Q: The target is a cysteine methyltransferase from Gryllotalpicola: MLPAHGLRAGRRDQLRRHHRQARPVSRAADNDRRGLREYEAAGQFEADAFAEAVLDIVAQIPPGLVMSYGGIAAELGSRASRQVGKVMAHYGSEVPWWRVVHSDGRPADGHEDEALASYRAEGTPLRHSPSGYRIAMRDATWRR

The starting antibody Fv, with heavy (HC) and light (LC) chains each numbered sequentially, is: VH: QVQLQESGPGLVKPSQTLSLTCSFSGFSVSDPRFVVGWIRQPSGKGLEWLAYIQYVPPGYYNPSLKSRLTISKDTSKNQVSLKITSVTAADTAVYFCARVRLGRFDYWGQGTLVTVSS VL: DIQMTQSTSSLSASVGDRVTITCRASQRIDGFLAWYQQKPGKAVKLLIYYASNLQSGVPSRFSGSGSGTDYTLTISSLQQEDFATYFCQQYYYFPPTFGQGTKLEIK

Co-folded model of the target and the binder:
Amino acid sequence: MLPAHGLRAGRRDQLRRHHRQARPVSRAADNDRRGLREYEAAGQFEADAFAEAVLDIVAQIPPGLVMSYGGIAAELGSRASRQVGKVMAHYGSEVPWWRVVHSDGRPADGHEDEALASYRAEGTPLRHSPSGYRIAMRDATWRR
Amino acid sequence: QVQLQESGPGLVKPSQTLSLTCSFSGFSVSDPRFVVGWIRQPSGKGLEWLAYIQYVPPGYYNPSLKSRLTISKDTSKNQVSLKITSVTAADTAVYFCARVRLGRFDYWGQGTLVTVSS
Amino acid sequence: DIQMTQSTSSLSASVGDRVTITCRASQRIDGFLAWYQQKPGKAVKLLIYYASNLQSGVPSRFSGSGSGTDYTLTISSLQQEDFATYFCQQYYYFPPTFGQGTKLEIK
Repeated sequence: MLPAHGLRAGRRDQLRRHHRQARPVSRAADNDRRGLREYEAAGQFEADAFAEAVLDIVAQIPPGLVMSYGGIAAELGSRASRQVGKVMAHYGSEVPWWRVVHSDGRPADGHEDEALASYRAEGTPLRHSPSGYRIAMRDATWRR
Repeated sequence: QVQLQESGPGLVKPSQTLSLTCSFSGFSVSDPRFVVGWIRQPSGKGLEWLAYIQYVPPGYYNPSLKSRLTISKDTSKNQVSLKITSVTAADTAVYFCARVRLGRFDYWGQGTLVTVSS
Repeated sequence: DIQMTQSTSSLSASVGDRVTITCRASQRIDGFLAWYQQKPGKAVKLLIYYASNLQSGVPSRFSGSGSGTDYTLTISSLQQEDFATYFCQQYYYFPPTFGQGTKLEIK
């Protein structure tokens, strides 16, 4: 599973995916947002600062709950949900990556079967879909 | 301060199972932000990554060794353990545990030598 | 697996020298490259991450550069405590892999 190291995949079987006091605090969030503005103004990804902030949020998502890529970006004061996806693709194996999903309830692309075991173990609300299953986002989205 | 310390048997006979333990201070194996891994170094050679584990799901393993490796954690003791089955002389090495963050190993233990010998 | 090659296994230098250690990846790793310092009996230290970023607490005489497949670690003015073995590591592809090391010895 592994998801996540290397865009070429090569980690299919080895490869692809992450409770807390919700007080990392408005001051910390303000600092993250300022750092992201500096990154955007410079035209470069501040890889470690943004990645660290994303992973810290994902690590805080409780078992049985999820956040969308866009929801994580919004927590960081950013509209860059695609950049959250890149962080998860590269570093997702370091956090409970299955708890990050698309806004329509689809699990991480290419990892649906792997994620399902974790959702069942954690009691994540699921619903049927024509393609198999989706996260029941109304019941499963973590409100911080 | 983040600190890691390895503990191992020193000497193991061929075909036995090698068991290693990593103890920590300054972070918890229950903290989902912290990932702990094992790296080894045969004498005079480079480093080889073996495995790492986050709090959930199960660990990740070097594909070339996966069938012989088991990584686990004990939250009550704040420890991570590695087992290597069916050891041979090729498994003689210094074994390190280290914390993984953003794909790299930012804090390491001092290492423990394990010799596989009859 | 991505092979990391440090073509020089041992290098002799004197205090005050400028030293460059090289590392080549078998495929492009786009800057996802770390450098480590190893001394006998001591914990390994992370020096450089993402090819050129200095880890907190590492002296500024250490620097890293490179792109694609070719990377270097430079020590601008060697100190006595810098005599050690240096390893590169890629973290772009799974599994993470290391170079064989370059031992920096006192001349």

A: Every structure and outcome here reflects a computed picture of the interface, and none comes from an experiment.

Q: What do HC P57E and LC Y93K do together?

A: The pair is predicted to be beneficial and becomes the current lead. HC position 57, in CDR-H2, only grazes target Trp98 as proline or glutamate. In CDR-L3, LC Tyr93 rests against target Arg8, whereas the lysine just brushes target Ala9. The binder shifts and loses contacts with target Leu55, Ala59 and Arg99, so the contacts don't explain the gain.

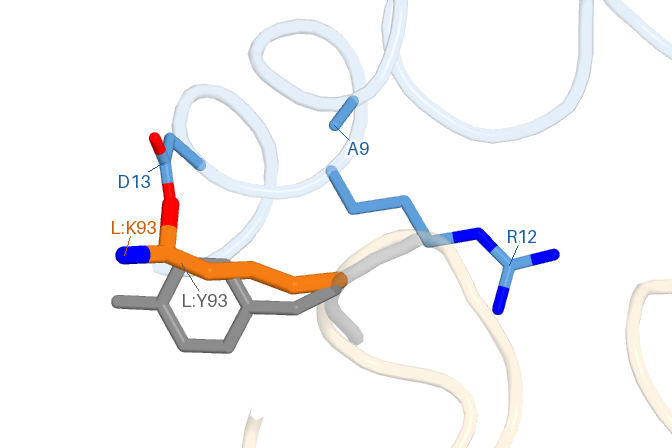
LC Y93K with the old binder overlaid on the new pose, the old side chain gray, the new one orange, and target Ala9, Arg12 and Asp13 blue. These views use one predicted model apiece and draw its polar contacts as dashes; the description keeps to bonds found in a majority of the models.

Q: What about HC Y60F, in CDR-H2?

A: It is predicted to be strongly deleterious. HC Tyr60 lies against target Ser93, and in the starting design it hydrogen-bonds to target Trp97. Phenylalanine removes only the hydroxyl, yet the binder can no longer be placed reliably, which suggests that this polar tip matters.

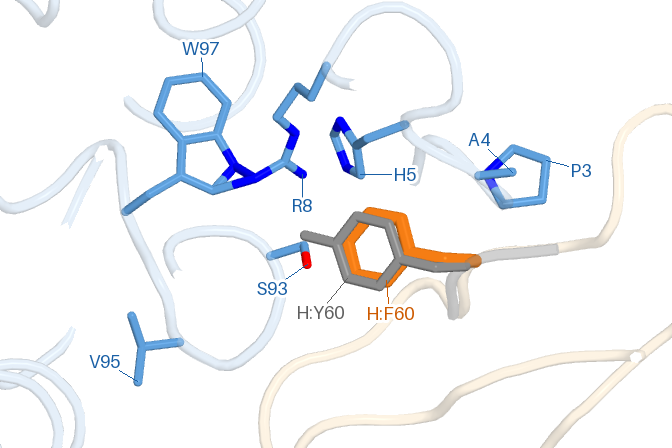
HC Y60F overlaid on the earlier pose, near target Ser93, Val95 and Trp97.

Q: And its neighbor, HC G59N?

A: This variant is a better predicted binder, and the replacement is kept. Neither glycine nor asparagine touches the target steadily, so the effect may come through loop shape. HC Tyr55 gains a hydrogen bond to the backbone of target Ala59 and contact with target Pro96. LC Phe94 settles against target Ser93, which loses its hydrogen bond with HC Tyr52.

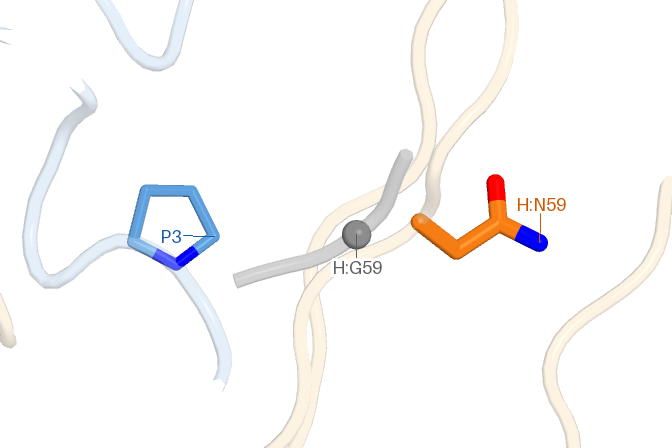
HC G59N, with target Pro3.

Q: How does HC Q54V with HC R104K fare?

A: It is a far poorer predicted binder, with no dependable pose. In the current lead, HC Gln54 of CDR-H2 touches target Val95 and hydrogen-bonds to its backbone, while HC Arg104 of CDR-H3 forms a salt bridge with target Asp48. Valine's side chain cannot hydrogen-bond, and lysine keeps the charge but changes its reach and geometry. Either could be responsible.

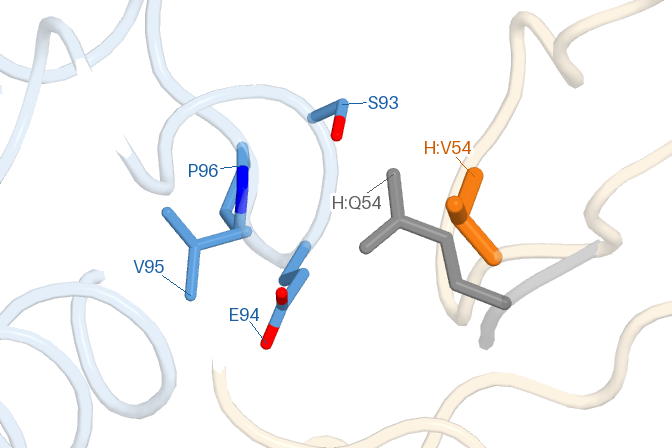
HC Q54V overlaid on the earlier pose, beside target Ser93, Glu94, Val95 and Pro96.

Q: What happens with HC G103N and LC Y50K?

A: Together they are predicted to be highly deleterious, leaving the binder's position uncertain. HC Gly103, in CDR-H3, hydrogen-bonds through its backbone to target Glu94, and LC Tyr50, in CDR-L2, leans on target Gln44. Asparagine may crowd the loop, and lysine gives up a flat packing surface, but the two effects can't be separated.

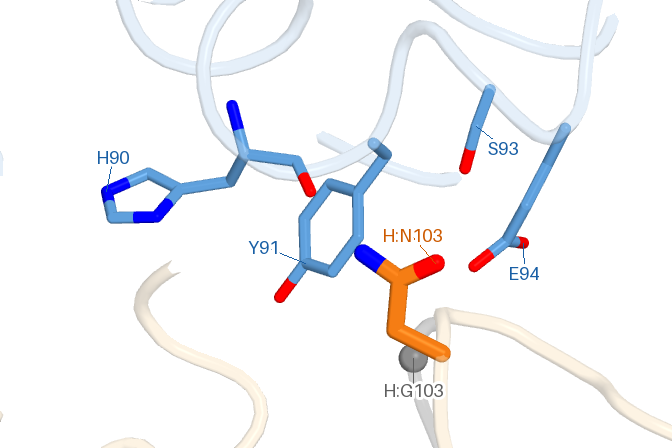
HC G103N overlaid on the earlier pose, with target His90, Tyr91, Ser93 and Glu94.

Q: And HC Q54G with LC Y92D?

A: That makes a poorer predicted binder. Glycine gives up the hold of HC Gln54 on target Val95. In CDR-L3, LC Tyr92 packs against target His90 and bonds to it through the binder's backbone, whereas aspartate hardly reaches it. The contacts recently gained by HC Tyr55 and LC Phe94 also disappear. Both replacements may contribute.

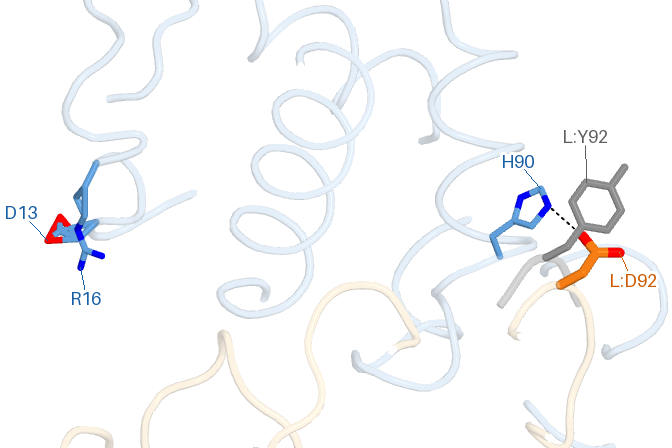
LC Y92D, with target Asp13, Arg16 and His90.

Q: What does LC F32E do in CDR-L1?

A: Predicted binding is much poorer, and no reliable pose emerges. LC Phe32 also sits against target His90. A flexible, charged glutamate is probably a poor substitute for the broad face of an aromatic ring.

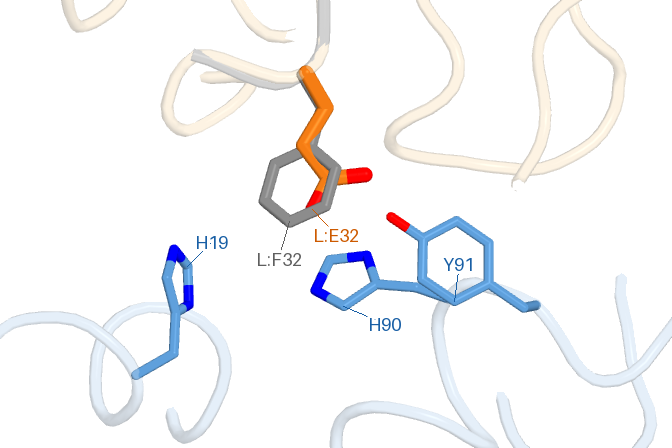
LC F32E overlaid on the earlier pose, near target His19, His90 and Tyr91.

Q: How about LC F94T, in CDR-L3?

A: It is predicted to be neutral, so the current lead stays. LC Phe94 contacts target Pro3, His5 and Ser93, while the smaller threonine only skims target Met1, His5 and Ser93 in a shifted pose. This ring's packing appears dispensable.

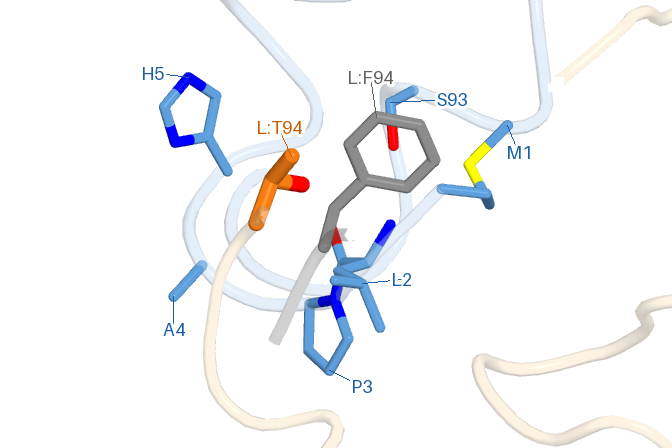
LC F94T, with target Met1, Pro3, His5 and Ser93.

Q: What comes of LC Y92L?

A: The variant is a far poorer predicted binder. Leucine still packs against target His90, but the backbone hydrogen bond is gone. As the pose moves, HC Gln54, HC Tyr55 and HC Leu102 lose contacts with target Val95, Ala59 and Asp48, respectively. Hydrophobic bulk alone seems insufficient, and tyrosine may help orient the whole binder.

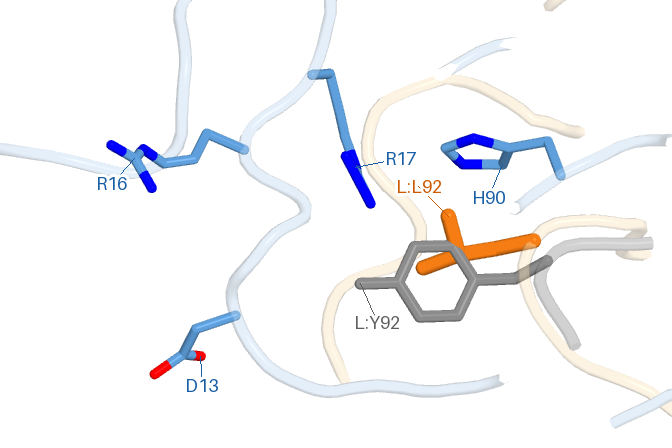
LC Y92L, with target Asp13, Arg16, Arg17 and His90.

Q: And LC D30K combined with LC F94Y?

A: The combination is predicted to be strongly deleterious. LC position 30, in CDR-L1, has no stable target contact with either charge. LC Tyr94 lies against target Arg8 and Ala9, instead of the phenylalanine's partners, target Pro3, His5 and Ser93. The contacts don't reveal whether this move or the charge reversal is to blame.

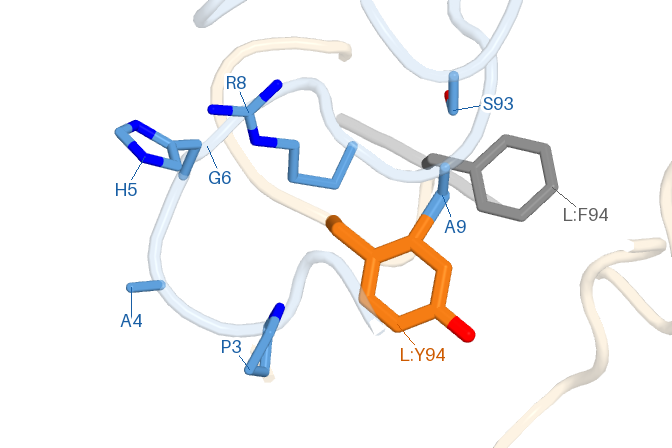
LC F94Y, with target Pro3, His5, Arg8, Ala9 and Ser93.

Q: What is the effect of LC Y91R, also in CDR-L3?

A: It gives a much poorer predicted binder that cannot be positioned with confidence. In the current lead, LC Tyr91 packs against the target's own Tyr91. Arginine puts a positive charge into that aromatic contact, which probably suits it badly.

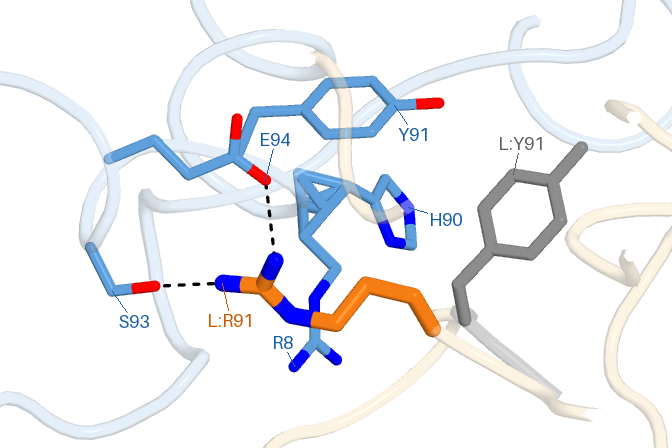
LC Y91R overlaid on the earlier pose, near target His90, Tyr91 and Glu94.

Q: What about LC F32Y with LC N53S?

A: These are predicted to be beneficial, and both join the current lead. LC Tyr32 keeps a ring against target His90. In CDR-L2, LC Asn53 grazes target Gln44 and Phe45, and serine grazes only the former. The pose adjusts, and HC Arg101 stops packing against target Glu52. No new contact explains the gain, and neither replacement can be credited alone.

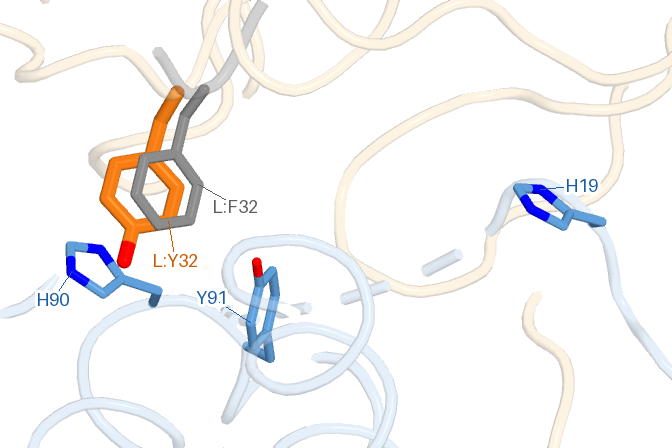
LC F32Y, with target His19, His90 and Tyr91.

Q: How do HC V56E and LC Y92D fare together?

A: They are predicted to be severely deleterious, with no trustworthy pose. HC Val56, in CDR-H2, rests on target Pro96, a nonpolar surface unlikely to welcome a carboxylate. Aspartate again removes the LC Tyr92 ring from target His90. Both variants with that aspartate fare poorly, though neither isolates it.

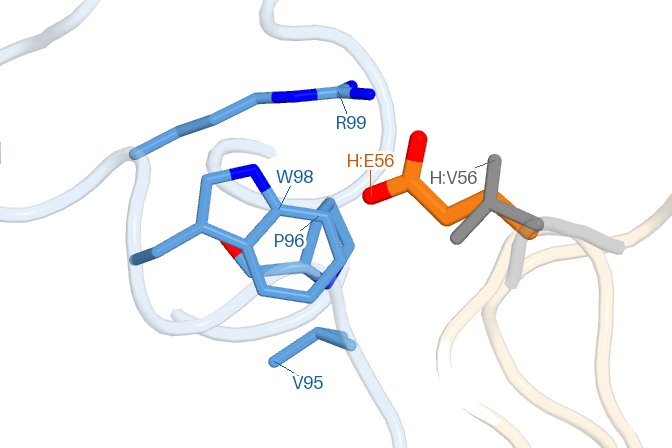
HC V56E overlaid on the earlier pose, beside target Val95, Pro96, Trp98 and Arg99.

Q: And HC V29A, in CDR-H1?

A: This is a better predicted binder and takes over as the current lead. Neither residue contacts the target steadily, but the smaller one may let the loop resettle. HC Arg33 gains salt bridges with target Glu52 and Asp56 and packs against target Leu55. That apparently outweighs losing the bridge from HC Arg101 to target Asp56 and the HC Tyr55 contacts with target Ala59 and Pro96.

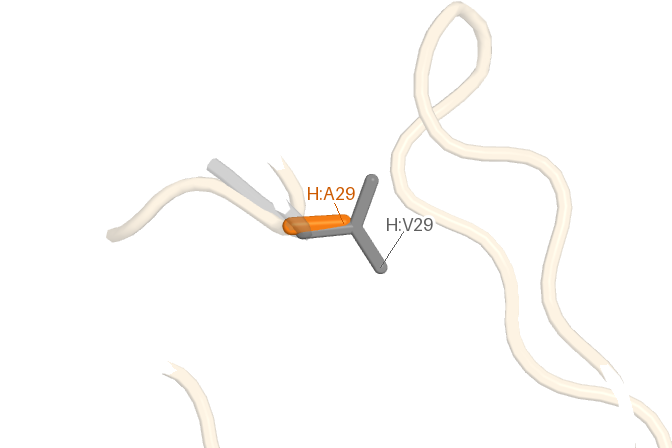
HC V29A, with no target residue close enough to be drawn.

Q: What does LC Y92T do?

A: The replacement is predicted to be deleterious. Threonine only brushes target His90, without tyrosine's packing or backbone hydrogen bond, and LC Phe94 comes away from target Ser93. Leucine keeps more contact yet costs more, so the preference for tyrosine probably reflects shape as well as size.

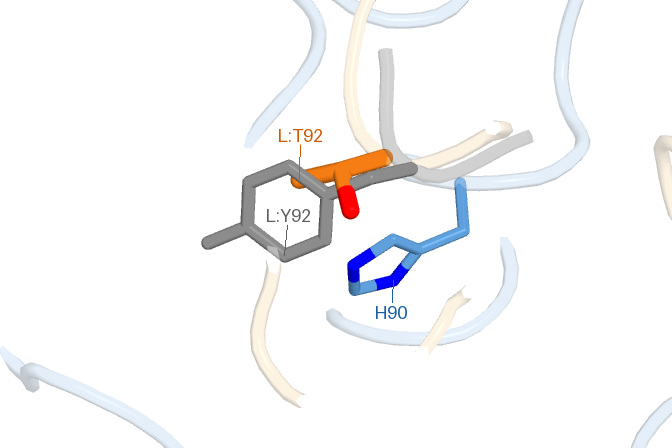
LC Y92T, with target His90.

Q: What about HC R33V, in CDR-H1?

A: Predicted binding is far poorer. HC Arg33 pairs with target Glu52 and Asp56 while lying along target Leu55 and Ala59. Valine merely rests against target Asp56, and contacts from HC Val100 to target Glu94 and LC Phe94 to target Ser93 vanish. This acidic helix seems to call for length and positive charge.

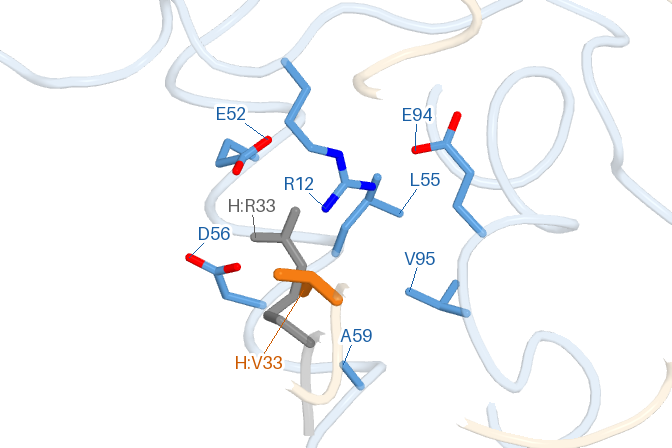
HC R33V, with target Glu52, Leu55, Asp56 and Ala59.

Q: And LC F94N?

A: It is predicted to be neutral and is not carried forward. LC Phe94 now packs against target Met1 and Ser93, whereas asparagine hydrogen-bonds to that serine in a shifted pose. As with threonine, a smaller polar residue seems to serve about equally well.

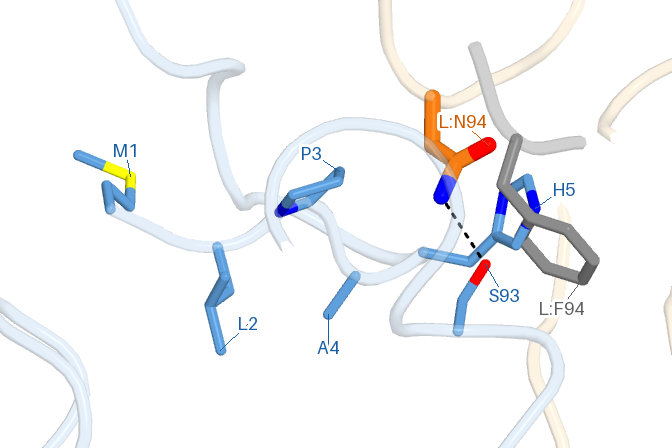
LC F94N, with target Met1, Pro3, His5 and Ser93.

Q: Which design is best overall?

A: It carries HC V29A, P57E and G59N with LC F32Y, N53S and Y93K. It is a far better predicted binder than the starting design, with a confidently modelled interface. Its sequence is: VH: QVQLQESGPGLVKPSQTLSLTCSFSGFSASDPRFVVGWIRQPSGKGLEWLAYIQYVEPNYYNPSLKSRLTISKDTSKNQVSLKITSVTAADTAVYFCARVRLGRFDYWGQGTLVTVSS VL: DIQMTQSTSSLSASVGDRVTITCRASQRIDGYLAWYQQKPGKAVKLLIYYASSLQSGVPSRFSGSGSGTDYTLTISSLQQEDFATYFCQQYYKFPPTFGQGTKLEIK

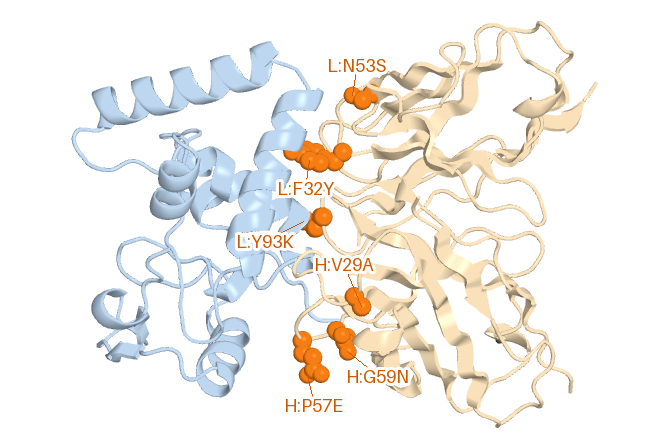
The whole final complex, with the target pale blue, the binder pale orange and side chains that differ from the start as orange spheres.

Q: What does this target want from a binder?

A: The predictions favor aromatic rings around target His90 and Tyr91: tyrosine at LC 91 and 92, and tyrosine or phenylalanine at LC 32. Along the acidic helix, they favor HC Arg33 facing target Glu52 and Asp56, with HC Arg104 facing target Asp48. Target Glu94 is held by the backbone of HC Leu102 and Gly103. In CDR-H2, HC Tyr60 hydrogen-bonds to target Trp97, HC Gln54 bonds to the backbone of target Ser93 and Val95, and HC Val56 covers target Pro96 and Trp98. The case for HC 54, 56, 103 and 104 is less certain, since they change only in paired replacements.

The predictions disfavor putting charges in place of the rings at LC 32 and 91, shrinking LC Tyr92, swapping HC Arg33 for a short nonpolar residue, or removing the hydroxyl of HC Tyr60. LC 94 tolerates small polar residues. The predicted gains come from variants that preserve the core chemistry while changing residues with little or no target contact, such as HC 29 and 59.